The binder covered an exposed β-strand and the neighboring helices of a universal stress protein from Sandaracinus amylolyticus. Every structure here was modelled, so each effect on binding is a prediction and not a measurement.

Target sequence: MYKHILAATDFSDLGDRALQKASELAIRLDAKLTFVHVMVSEESASPMYAQHEVRAHVKRLGERLPQHKDVQVELEVRVGDAPTEILAAAEAHDADLIVIATRGERGFAEWLLGSTAERVVRNARRDVLIVT

Starting minibinder, 69 residues: SIKVRIVFSFEEFARMFGVDHSEFEIVDSDKPAFIYVDREKGEAVIEFDADYDLDLLDEFFDLVRRRYR

The binder's first strand paired with target Leu75 to Val79 through backbone hydrogen bonds, while its helices lay against target Ala50, Gln51, Val54 and Arg55. All mutations were in the binder. Each was made on, and compared with, the working design, the best one up to that point.

The first design carried Ile2→Phe, at a first-strand residue that rested against target Leu65 and Leu75. The modelled interaction was essentially unchanged. Phenylalanine kept both partners and reached target Val73, so this hydrophobic patch seemed to accept extra bulk without rewarding it.

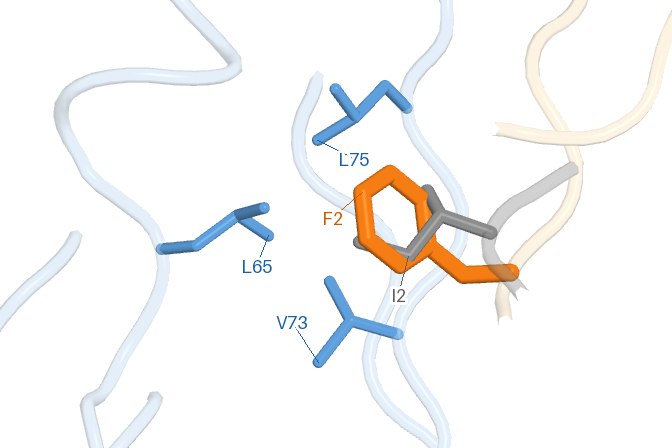
Ile2→Phe beside target Leu65, Val73 and Leu75, with the old side chain in gray, the new one in orange and target residues in blue. The close-ups each come from a single predicted structure, whose polar contacts are dashed; the text follows the consensus of the predictions, so the two can differ.

Asp20→Ser changed a loop residue with no lasting target contact. The predicted effect was neutral. Serine also stayed clear of the target, which probably explains why the lost charge did not matter.

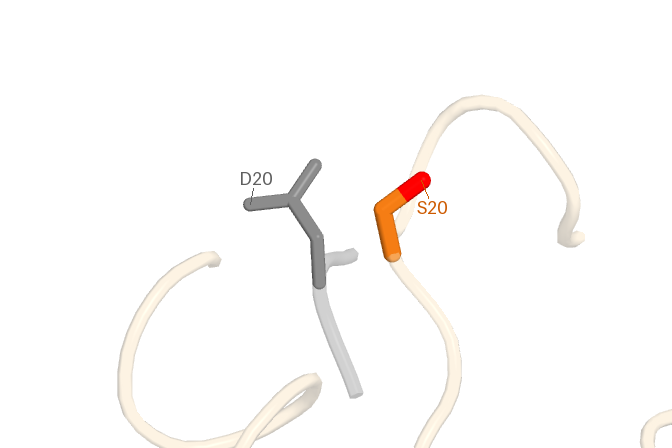
Asp20→Ser, with no target residue near enough to draw.

Glu12→Asp shortened a first-helix side chain that hydrogen-bonded to target Ser41 and touched Val79. It was predicted to be tolerated. Aspartate kept the hydrogen bond but no longer reached Val79, apparently a minor loss.

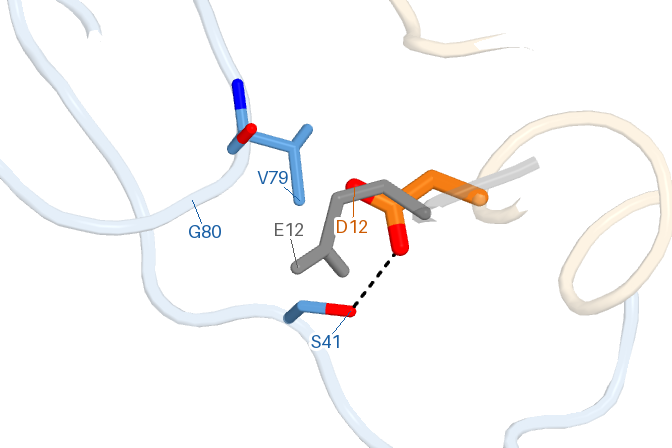
Glu12→Asp with target Ser41, Val79 and Gly80.

In the second helix, Arg65→Tyr replaced a hydrogen-bond partner of target Gln51. Predicted binding stayed about level. Tyrosine found no steady partner, suggesting that the bond had contributed little.

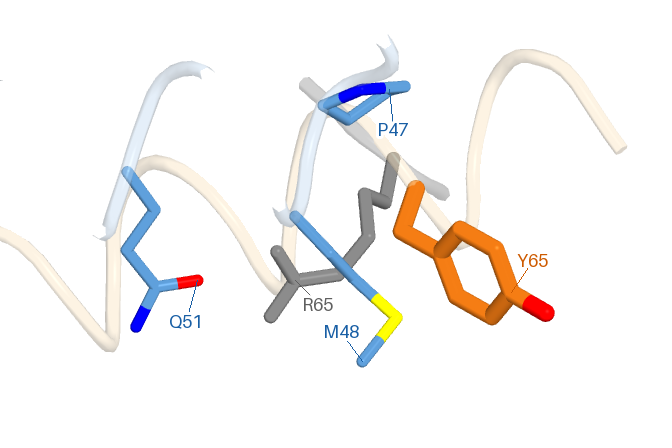
Arg65→Tyr near target Pro47, Met48 and Gln51.

The next design combined Ile6→Arg and Phe17→Ile. Ile6, in the first strand, lay against target Val54, while Phe17, in the first helix, had no regular target contact. This was a far poorer predicted binder, and it could not be placed reliably on the target. A charge forced into a hydrophobic site is a plausible cause, but losing Phe17 might also have disturbed the binder's fold, and the two were not separated.

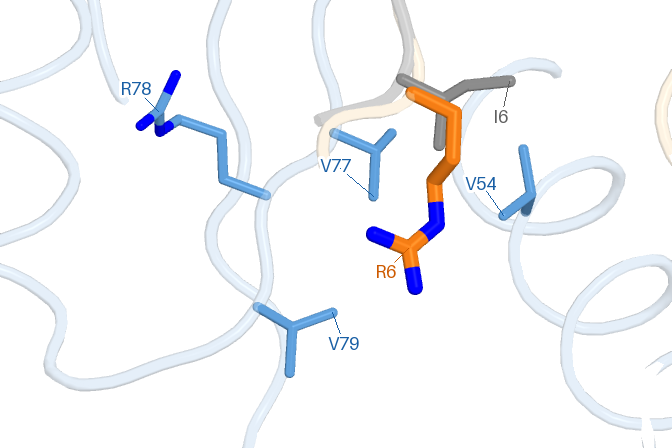
Ile6→Arg among target Val54, Val77, Arg78 and Val79.

Asp28→Ala removed an acid from a loop position that did not engage the target. The modelled interaction held steady. Alanine made no contact either, as would fit a position outside the interface.

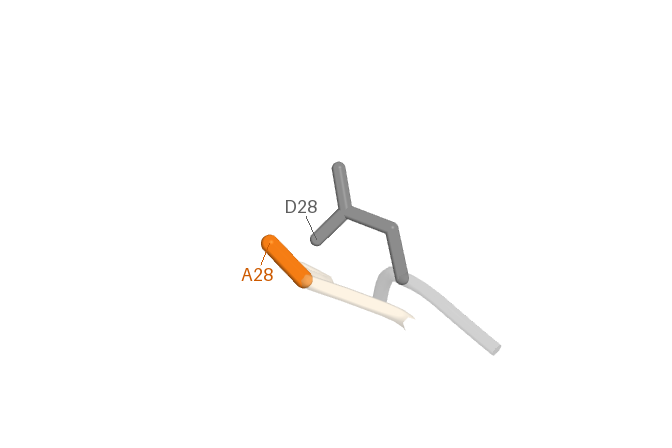
Asp28→Ala, with no target residue in drawing range.

Met16→Arg came together with Ile26→Phe. Met16, in the first helix, touched target Ala50 and Val79, whereas the loop residue Ile26 had no steady partner. The pair was predicted to be tolerated. Arginine kept Ala50, perhaps through the nonpolar stretch of its side chain, and lost Val79, while Phe26 remained away from the target.

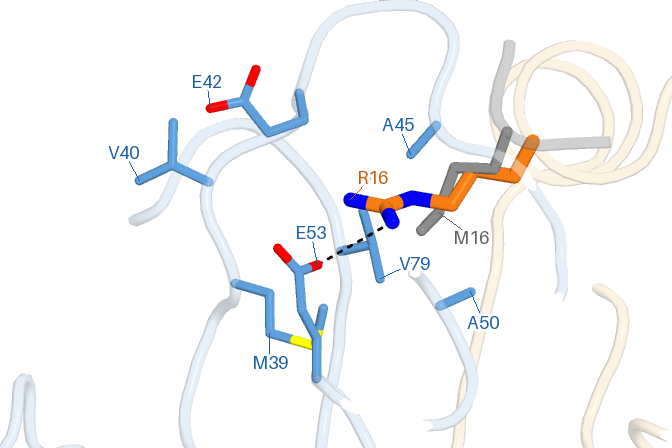
Met16→Arg with surrounding target residues, including Ala50, Glu53 and Val79.

Ile2→Val and Val37→Phe were then made together. Ile2 contacted target Leu65 and Leu75, and Val37, in the second strand, had no lasting target contact. The result was a better predicted binder and became the working design. Val2 kept the same leucines and Phe37 gained no partner, so the contacts did not explain the gain, and neither mutation could be credited alone.

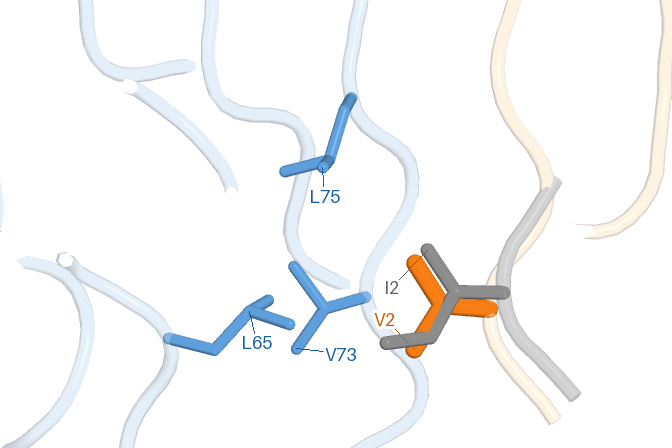
Ile2→Val next to target Leu65, Val73 and Leu75.

Another design paired Phe8→Met with Met16→Arg. In the working design, the first-strand residue Phe8 touched target Val54 and Val79, and Met16 touched Ala50. The predicted effect was neutral. Met8 retained only Val79, while Arg16 kept Ala50 and added a salt bridge to target Glu53 and a hydrogen bond to the Val40 backbone. These polar gains may have been offset by lost packing, or the two mutations may have cancelled out.

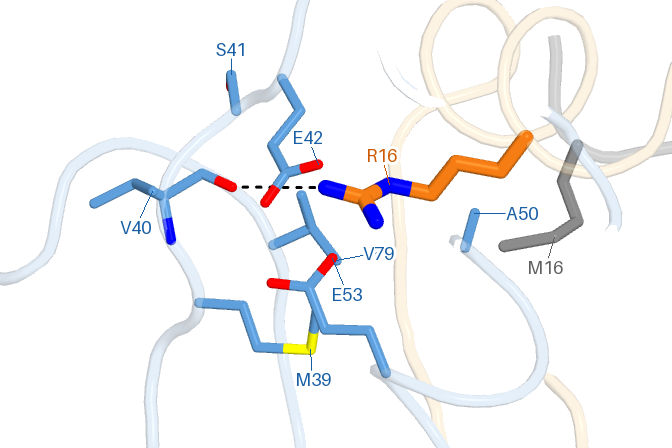
Met16→Arg near target Val40, Ala50, Glu53 and Val79.

Arg15→Thr and Arg65→Leu replaced two helical arginines. Arg15 had hydrogen-bonded to target Ser41 and leaned on target Glu43, and Arg65 had hydrogen-bonded to Gln51. The modelled interaction hardly moved. Thr15 only grazed the target, and Leu65 of the binder settled against target Pro47. Neither hydrogen bond appeared essential in this setting.

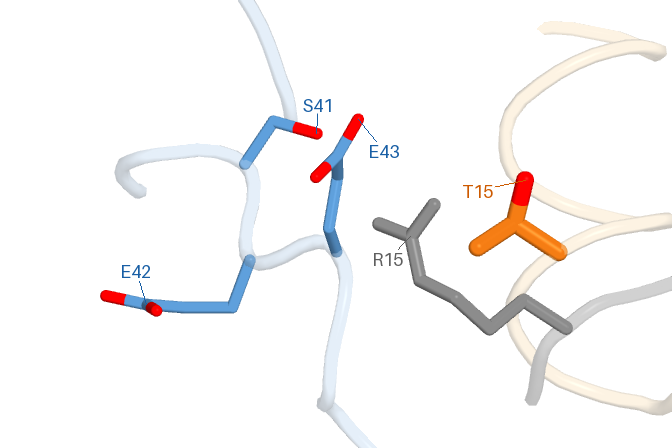
Arg15→Thr beside target Ser41, Glu42 and Glu43.

Ser1→Met lengthened the N-terminal residue, which had no steady target contact. It was predicted to be tolerated. Methionine merely brushed target Val73, probably too lightly to matter.

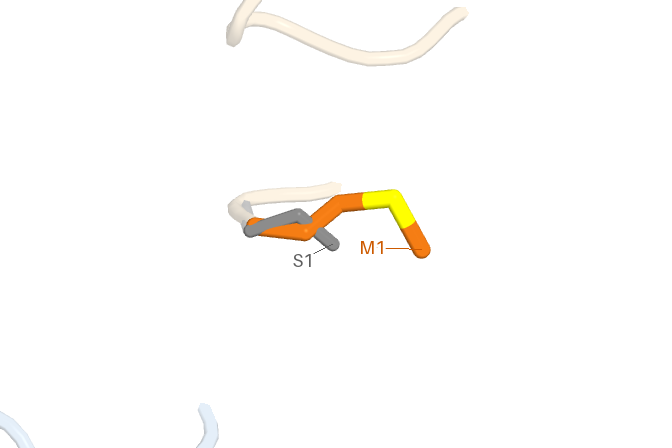
Ser1→Met, with no target residue close enough to show.

Val7→Trp enlarged a first-strand residue that sat against target Glu76 and Arg78 and made a backbone hydrogen bond to Val77. The modelled interaction got much weaker. Tryptophan kept those contacts and reached target Ala92, but binder Arg5 lost its salt bridge to Glu76 and its contact with His93. The large ring probably crowded out this neighbor on the same face of the strand.

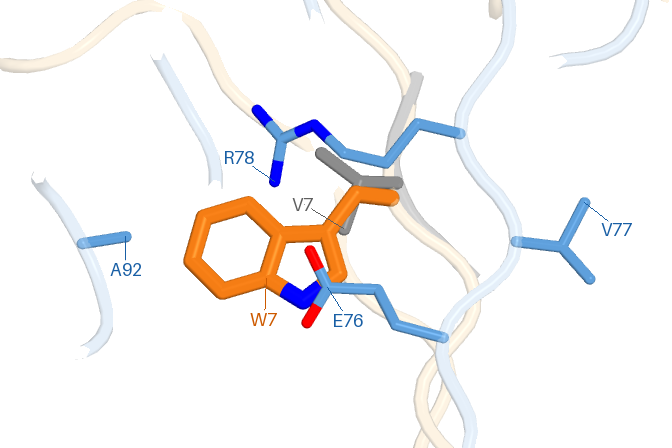
Val7→Trp with target Glu76, Val77, Arg78 and Ala92.

Asp55→Glu extended a second-helix acid that formed a salt bridge with target Arg55. Predicted binding was about the same. Glutamate had only a glancing contact with the arginine, so this bridge seemed dispensable, perhaps because binder Asp58 could pair with the same residue.

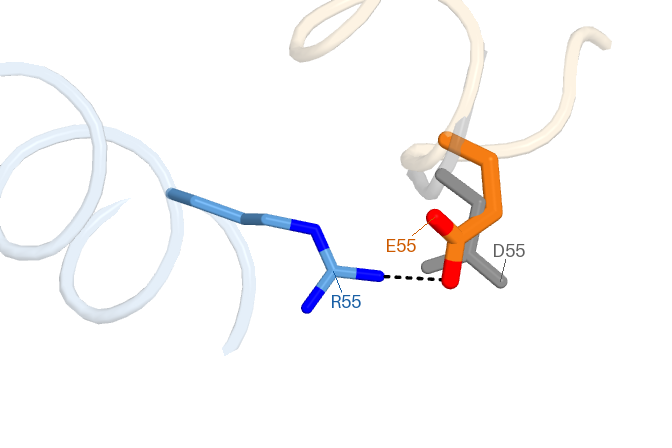
Binder Asp55→Glu next to target Arg55.

Glu12→His returned to the residue that hydrogen-bonded to target Ser41 and touched Val79. The predicted effect was positive, and this became the working design. Histidine kept both interactions, pressed more closely against Ser41 and added a hydrogen bond to the Val79 backbone, while binder Phe48 came into contact with target Val58. A ring that can both pack and hydrogen-bond may suit this partly polar site better than either acid.

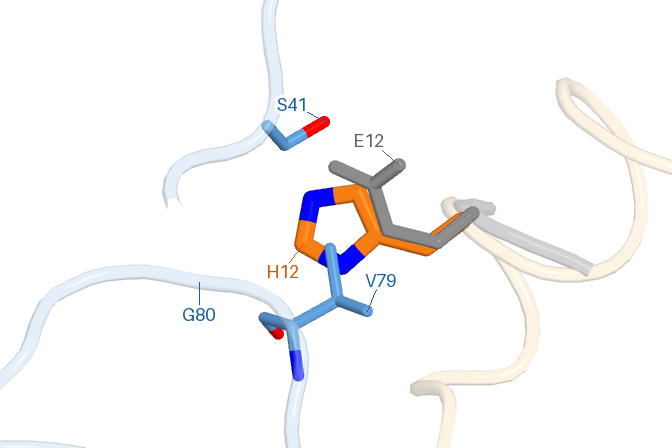
Glu12→His with target Ser41, Val79 and Gly80.

Phe8→Met was next made alone, at a point when Phe8 rested on target Val79. The design was expected to be a stronger binder and was carried forward as the working design. Met8 kept Val79, and the changes appeared elsewhere. Binder Met16 gained a hydrogen bond involving the backbone with target Gln51, and binder Leu57 and Asp58 closed against Arg55. In exchange, the bonds from His12 to the Val79 backbone and from Asp58 to Gln51 disappeared, as did the Phe48 contact. The more flexible side chain may have let the helices settle differently, a benefit not seen earlier alongside Arg16 and Glu12.

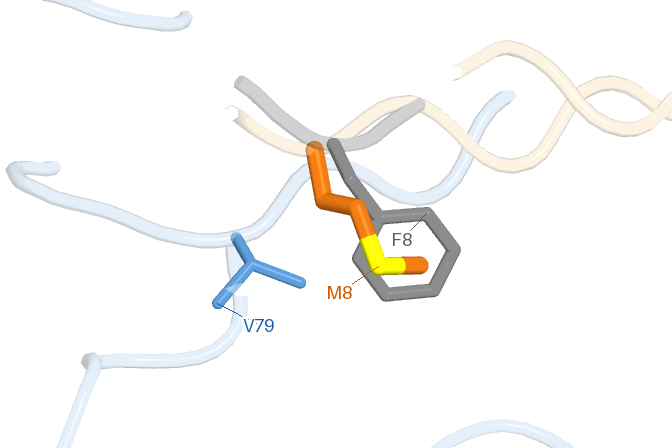
Phe8→Met against target Val79.

Arg15→Tyr put an aromatic ring where arginine had hydrogen-bonded to target Ser41. It was predicted to be damaging. Tyrosine instead bonded to the target Ala45 backbone and lay against Ser46 and Pro47, and binder Arg65 regained its bond to Gln51. Since threonine had been tolerated in an earlier pair, a poor fit of the ring is a likelier cause than the lost Ser41 bond alone.

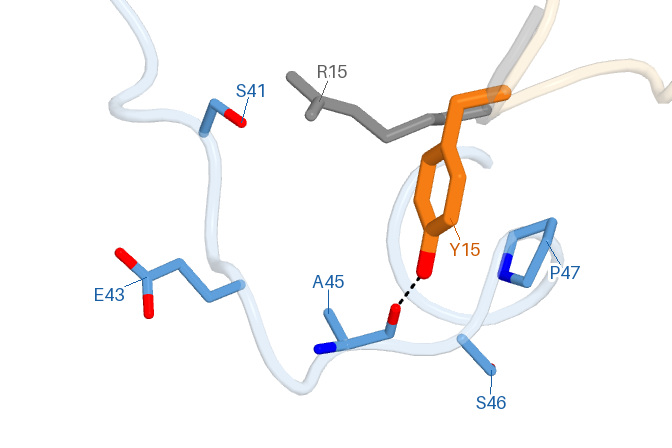
Arg15→Tyr near target Ser41, Ala45, Ser46 and Pro47.

Met16→Arg was then made by itself. By now Met16 nestled against target Ala50, Gln51 and Val54 and had its hydrogen bond with Gln51. The predicted effect was strongly negative. Arginine retained only Ala50, and restored links from binder Asp55 to target Arg55 and from Arg65 to Gln51 did not compensate. Methionine had been less engaged in the two earlier designs that tolerated arginine, so there was probably more to lose here.

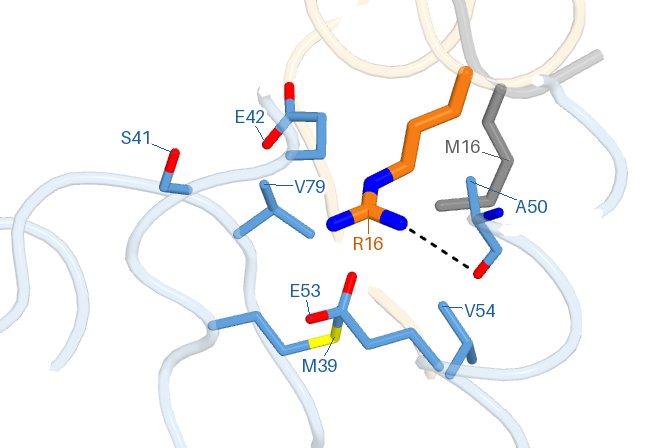
Met16→Arg among target residues including Ala50, Glu53, Val54 and Val79.

Asp58→Val changed a second-helix residue that both lay against target Arg55 and formed a salt bridge with it. The modelled interaction got weaker. Valine kept the packing but could not pair with the charge, which pointed to the salt bridge as the useful part, although valine is also less at home in a helix.

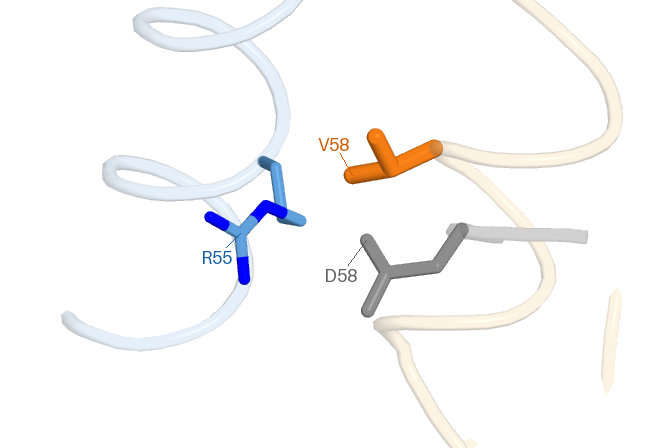
Asp58→Val beside target Arg55.

Arg5→Ala trimmed a first-strand residue whose side chain lay along target Glu76 and formed a salt bridge with it, and whose backbone bonded to Leu75 and Val77. This design was a poorer predicted binder. Alanine preserved the backbone bonds and binder Arg65 again reached Gln51, so the cost most likely came from losing the side-chain interactions with Glu76.

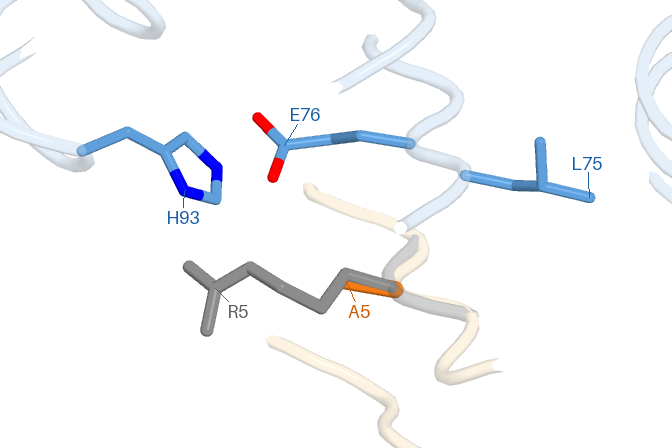
Arg5→Ala with target Leu75, Glu76 and His93.

The best design overall carried Ile2→Val, Phe8→Met, Glu12→His and Val37→Phe. It was expected to be a much stronger binder than the starting design, and its interface was modelled with confidence.

Final sequence: SVKVRIVMSFEHFARMFGVDHSEFEIVDSDKPAFIYFDREKGEAVIEFDADYDLDLLDEFFDLVRRRYR

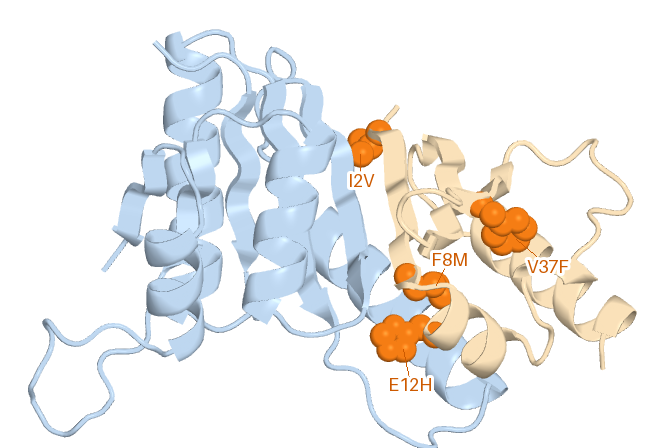
The final complex, with the target in pale blue, the binder in pale orange and side chains that differ from the start as orange spheres.

For this target, the predictions favored a binder strand paired with target Leu75, Val77 and Val79 through the backbone of positions 3, 5 and 7. On one face, hydrophobic side chains at positions 2, 4, 6 and 8 covered target Leu65, Leu75, Val58, Val54 and Val79, with methionine preferred at 8 in the final setting. The other face called for arginine at 5 to meet target Glu76 and a compact residue such as valine at 7. In the helices, the predictions favored histidine at 12 by target Ser41 and Val79, methionine at 16 against Ala50, Gln51 and Val54, and an acid at 58 opposite Arg55.

Binder positions 1, 20, 28, 55 and 65 tolerated the changes tried. The predictions argued against tryptophan at 7, tyrosine at 15, arginine at 16 once methionine was well seated there, and removing the charge at 5 or 58. Arginine at 6 was also suspect, though it was only tried with a second mutation.